The target is the molybdenum cofactor synthesis domain protein from Aciduliprofundum.

Target sequence: MGVKEHKKHNYTLKIGVITVSSTRTKDTDESGKIIMEAIEKNGHKICGYDVVKDLKLDILRGLFHLLQNCDVVILNGGTGISSRDVTAETIKAILDKELVGFGEIFRLKSYEEIGTAAMMSRAIGGVCCEKLIFSIPGSKGAAKTGCDVIFSEINHMWYELNKEKK

Starting binder sequence: SEELKREIARLRKQIAVVSKRVRELIQKVMETDDDEEADELLKELNKARKELSRLKKRLRRVKKELEEAEAEERQ

A model of the two together, with the target as the first chain:
């Protein structure tokens, strides 16, 4: 089911955005704005947007709230290696299937921009509740790179996730 | 066959029960203020979602078997 199969399907997905930051507000969140613009540029709809603190419970609340009505949630922030960076672990704990390749491709592309610093970017993506979740770093560069990777394959990923459902 | 249709109905009821449990667990995760309680609720949630996945896979297999049996009967 190669390239021909995924090209048959163009979806208008409902995509939520969560910015994980204890310092950004909706007004100052440049990375969130980049992601929301990419969602619309790629023909999808924004179904919600929240800024939550770098706390496991705040991330989980925001995530499950958006998953009620969104097909996909993209999170940015909290993916580094400091003790305050809890997003990767929080997301990993709730994934049904991890797309380990998402993190690999993200870091490969990130390497082209920031070099070996990419190894500290704990980007993660996968399936939860029959929906897609992607977590990327909070910088503007990461937002651009993450959206390029995500939107290049999101229709194919959505098709594969749903092809056995009838 | 009628046996396959009855199995589909049973699986749909089981899926509805487990789906409700999954939703209830998510609500509890969203309500808790205790990290340790959240960890226990996530364990229960992951278990319930695995059961739901197993039931949905079974339902898809039984539905395919019914389609094949009905197509063979028309030939």
């Amino acid at each position: 089911m190669g390239v021909k199969e995924h090209k048959k399907h163009n979806y208008t997905l409902k995509i939520g955005v969560i910015t994980v930051s204890s310092t950004r507000t909706k007004d100052t969140d440049e990375s969130g704005k980049i992601i929301m613009e990419a969602i619309e540029k790629n023909g999808h709809k924004i179904c919600g947007y929240d800024v939550v603190k770098d706390l496991k419970l705040d991330i989980l609340r925001g995530l499950f709230h958006l998953l009620q009505n969104c097909d996909v949630v993209i999170l940015n922030g909290g993916t580094g290696i400091s003790s305050r960076d809890v997003t990767a672990e929080t997301i990993k704990a709730i994934l049904d299937k991890e797309l380990v390749g998402f993190g690999e491709i993200f870091r490969l592309k990130s390497y082209e921009e920031i070099g070996t610093a990419a190894m500290m970017s704990r980007a993660i993506g996968g399936v939860c509740c029959e929906k897609l979740i992607f977590s990327i770093p909070g910088s503007k560069g990461a937002a651009k790179t993450g959206c390029d990777v995500i939107f290049s394959e999101i229709n194919h990923m959505w098709y594969e996730l749903n092809k056995e459902k009838k | 066959s009628e046996e396959l249709k009855r199995e589909i109905a049973r699986l749909r009821k089981q899926i509805a029960v487990v789906s409700k449990r999954v939703r209830e667990l998510i609500q509890k995760v969203m309500e808790t203020d205790d990290d340790e309680e959240a960890d226990e609720l996530l364990k229960e949630l992951n278990k319930a979602r695995k059961e739901l996945s197993r039931l949905k896979k079974r339902l898809r297999r039984v539905k395919k078997e019914l389609e094949e049996a009905e197509a063979e009967e028309r030939q």

All structures and binding outcomes here are computed predictions, not measurements.

Trial 1 makes the binder substitutions M30Y, R60H and K63R. M30, in helix 1, packs against target R61, F64 and H65, and its backbone hydrogen-bonds to R61. R60 and K63, in helix 2, only graze the target's tail. From what the model says, the trio likely diminishes binding greatly. No reliable pose emerges. A rigid ring may fit poorly where flexible methionine lies, but its effect is not isolated.

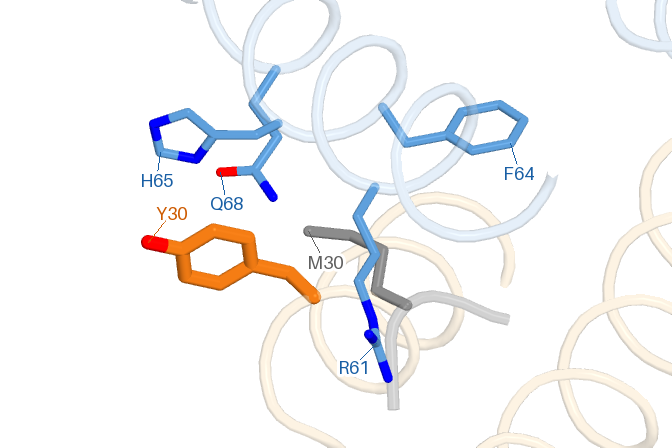
M30Y near target R61, F64, H65 and Q68, with the old side chain gray, the new one orange and target residues blue. Only one of the repeated predictions is pictured each time, with dashes for its possible hydrogen bonds; only those that persist from model to model count as bonds in the text.

Trial 2 pairs L45I with R60Y. L45 rests on target F64, while R60 brushes target E164 and K165. The model says the pair weakens the interface. Y60 packs against E164, but I45 has no lasting contact, perhaps because isoleucine branches too near the backbone to reach F64.

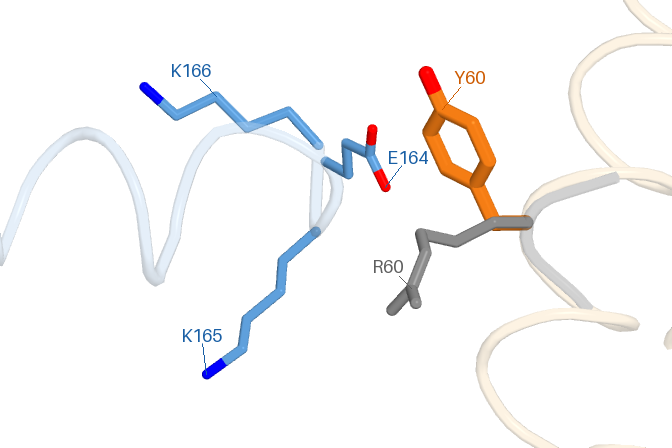
R60Y beside target E164, K165 and K166.

Trial 3 combines R60Y with L42I, in helix 2, where leucine touches target I94. This binder should bind more avidly than the starting design. I42 contacts target L60, A93 and I94, and Y60 again meets E164. Broader hydrophobic packing may help, although neither substitution is tested alone. Both enter the parent sequence, the best design so far, on which each trial builds.

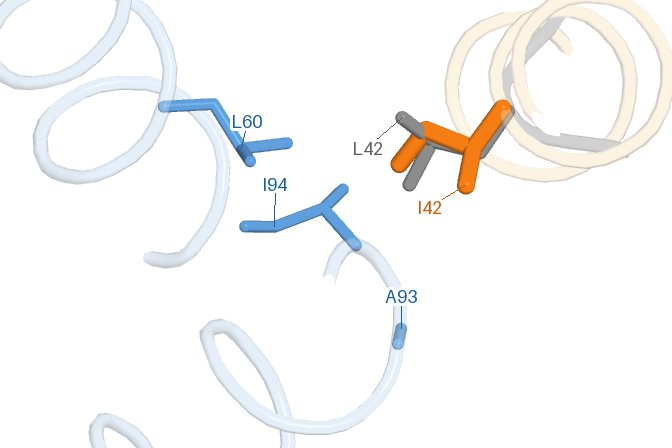
L42I among target L60, A93 and I94.

Trial 4 introduces T32N, I42F and L45F. The backbone of loop residue T32 hydrogen-bonds to target R61, while I42 and L45 lie on the target's hydrophobic patch. These changes are expected to weaken the complex greatly. N32 keeps the bond and both rings reach target F64, but binder V29 loses target L60 and F64, and M30 loses its hydrogen bond. The rings may crowd helix 1 away.

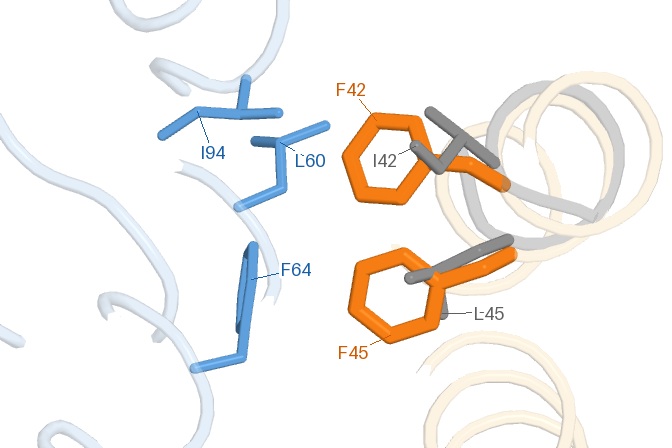
I42F and L45F near target L60, F64 and I94, with the old binder laid onto the new pose.

Trial 5 makes D33E, D34P and R49Y. Both loop aspartates skim target L57, and D33 also R61. R49, in helix 2, forms a salt bridge with target D96, hydrogen-bonds to the I94 backbone and packs on C129. The model suggests that binding likely drops sharply, and it finds no dependable pose. Tyrosine cannot supply the salt bridge, and proline may distort the loop.

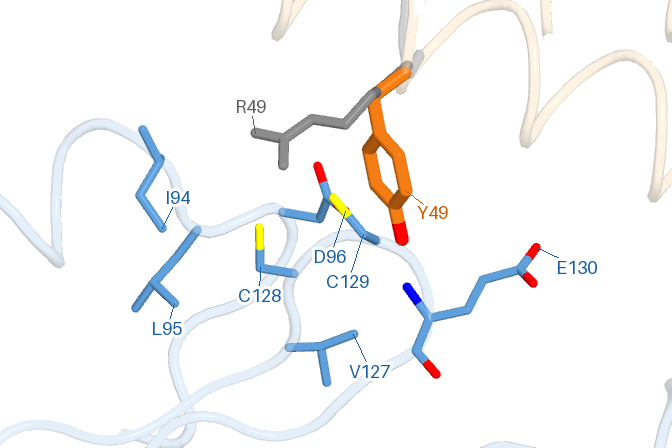
R49Y near target I94, D96 and C129, with the variant laid onto the earlier design's pose.

Trial 6 tries V29S, M30V and A38L. V29 packs against target L60 and F64, M30 spans R61, F64 and H65, and A38 in helix 2 lightly touches L57. The model says the interface becomes far weaker, with no trustworthy pose. Polar serine and short valine plausibly strip hydrophobic cover from F64.

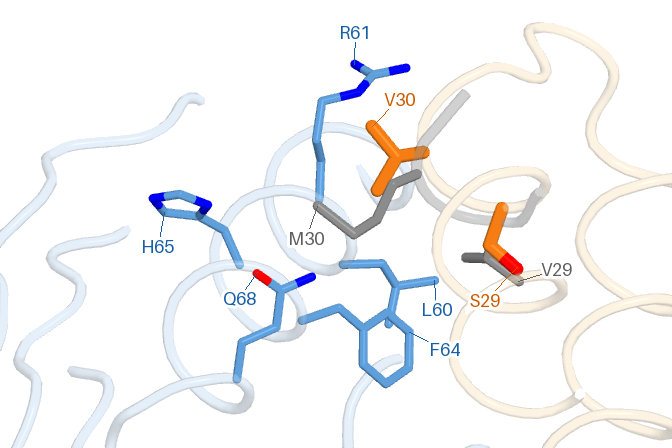
M30V and V29S facing target L60, R61, F64 and H65.

Trial 7 makes D34S and K64R. D34 grazes target L57, and binder K64 has no regular partner. The variant should bind about as avidly as the parent sequence, which is retained. S34 and R64 remain similarly peripheral, which probably explains the tolerance, although binder D35 loses its packing on target K56.

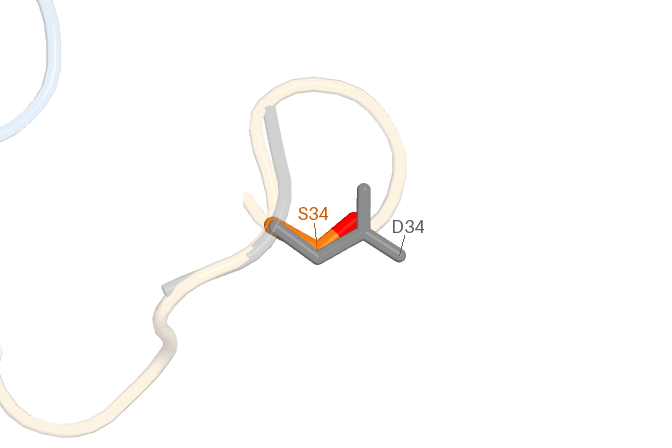
D34S, with no target residue close enough to be drawn.

Trial 8 introduces D35W and K56E in helix 2. D35 packs against target K56, while the binder's own K56 forms a salt bridge with target E130. The pair is expected to weaken the complex substantially. W35 spreads over target K56, L57 and L60, but binder D39 loses its salt bridge to target K56, and E56 sits near the like-charged E130. Lost attraction and new repulsion probably outweigh the added packing.

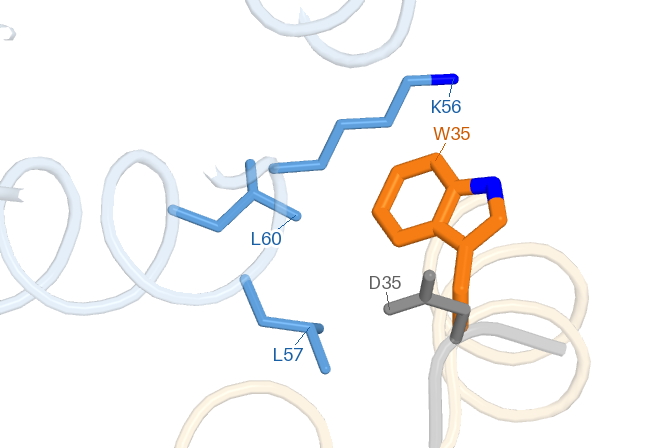
D35W against target K56, L57 and L60.

Trial 9 combines M30V, D33I and I42M. M30 lies across target R61, F64 and H65, D33 brushes L57 and R61, and I42 packs on L60, A93 and I94. By the model's account, binding likely falls steeply. As in the earlier M30V variant, no convincing pose appears. Valine may be too short here, though the other substitutions could contribute.

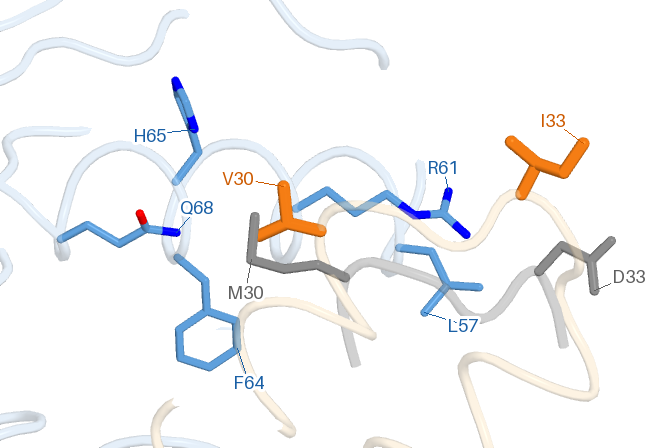
M30V and D33I near target L57, R61, F64 and H65.

Trial 10 makes A38I and K56P. A38 just reaches target L57, and binder K56 pairs with target E130. The model says this weakens the interface. I38 packs on target L57 and L60, but the E130 salt bridge disappears, as do V29's contact with L60 and M30's hydrogen bond. Proline removes the charge and may also bend helix 2.

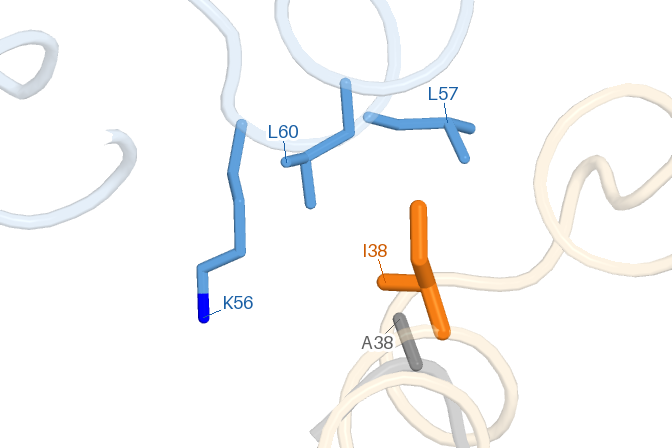
A38I beside target K56, L57 and L60.

Trial 11 tries D35E, N46R and R49Y. D35 touches target K56, N46 hydrogen-bonds to the target A93 backbone, and R49 engages I94, D96 and C129. This binder should bind much less avidly than the parent sequence. R46 takes over the bonds to I94 and D96, but the pose shifts, and binder I26 and V29 both leave target F64. Making those bonds from a helical turn away may pull the binder out of register.

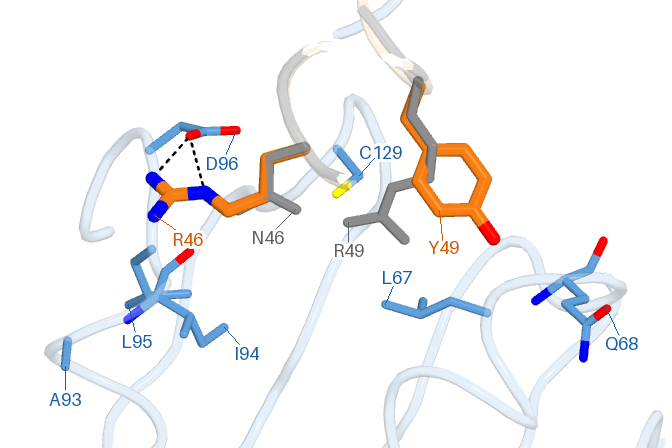
R49Y and N46R near target Q68, I94, D96 and C129, with the old binder laid onto the new pose.

Trial 12 makes R49K, L59Y and K64R. R49 bonds to target D96 and the I94 backbone, whereas binder L59 and K64 have no consistent contacts. The set is expected to strengthen the complex. K49 keeps both bonds, R64 forms a salt bridge with target E164, and Y60 packs on K165. Y59 stays clear of the target, and I42 loses L60. The new salt bridge may help, but K64R neither formed it nor brought a predicted gain in trial 7, so its value may depend on context. All three substitutions join the parent sequence.

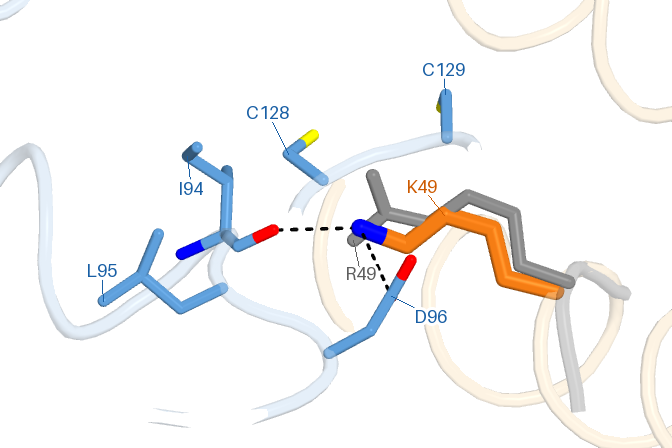
R49K beside target I94, D96 and C129.

Trial 13 introduces M30W, K56I and K63E. M30 covers target R61, F64 and H65, binder K56 pairs with target E130, and K63 grazes target K166. The model indicates that these changes likely diminish binding severely. W30 holds only R61, I56 cannot form a salt bridge, and E63 remains marginal. The losses at F64, H65 and E130 are plausible causes.

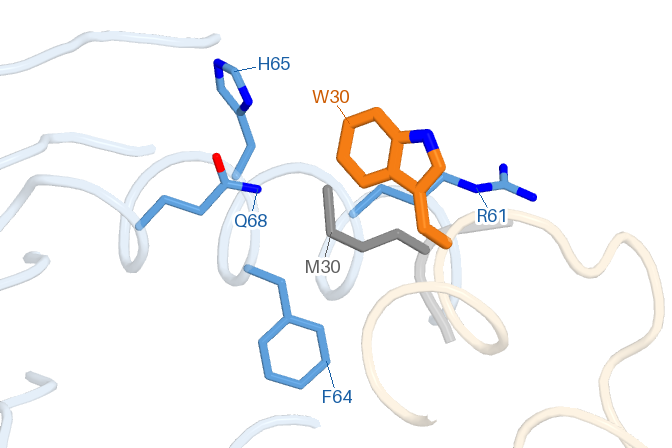
M30W near target R61, F64 and H65.

Trial 14 combines R12E, K28M and D33N. R12 and K28, in helix 1, make no sustained target contact, and D33 skims target L57 and R61. The model says the interface stays about as strong, so the parent sequence stands. E12 and M28 remain unengaged, and N33 hydrogen-bonds to R61 without evident benefit.

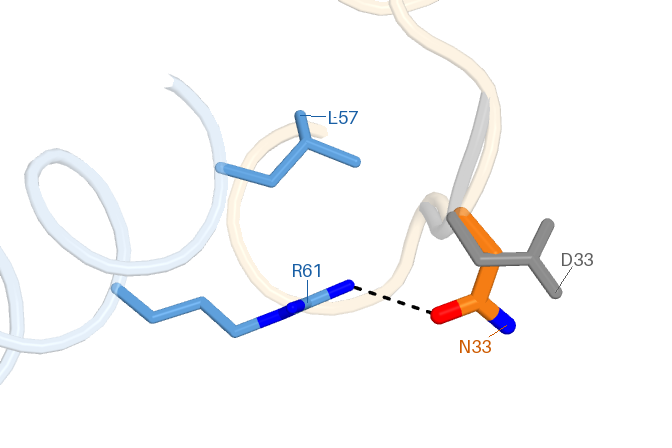
D33N beside target L57 and R61.

Trial 15 makes T32R and D33I in the loop. T32 bonds to target R61 through its backbone, with D33 lying close by. The variant should bind far less avidly than the parent sequence. The backbone bond survives, while V29 loses target L60 and D35 loses target K56. These modest changes hardly explain the size of the drop, though a more positive loop may be unwelcome near R61.

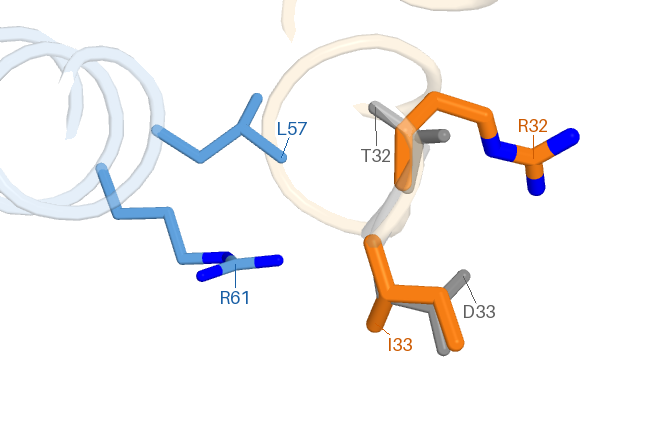
T32R and D33I near target L57 and R61.

The best design comes from trial 12. It carries L42I, R49K, L59Y, R60Y and K64R, has a confidently modelled interface, and is predicted to bind far better than the start.

Final binder sequence: SEELKREIARLRKQIAVVSKRVRELIQKVMETDDDEEADELIKELNKAKKELSRLKKRYYRVKRELEEAEAEERQ

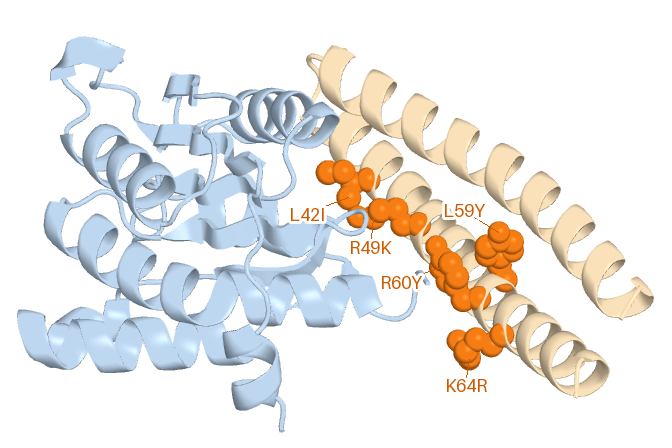
The final complex, with the target pale blue, the binder pale orange and side chains that differ from the start as orange spheres.

The predictions favor aliphatic side chains against this target's hydrophobic patch: binder I26, V29 and M30 around target F64, and I42 on A93 and I94, with leucine retained at 45. Hydrogen bonds run from the binder backbone at 30 and 32 to target R61, and from N46 to the target A93 backbone. Complementary charges complete the interface, with binder D39 facing target K56, and binder K49, K56 and R64 facing target D96, E130 and E164. Binder Y60 adds packing on the target's tail.

Since substitutions always come in groups, the cautions for single positions are inferences. The predictions argue against replacing binder M30, placing large rings at 42 and 45, removing the positive charge at 49 or 56, and putting isoleucine at 33. They also disfavor extra packing that comes at the cost of helix 1's hold on target L60 and F64.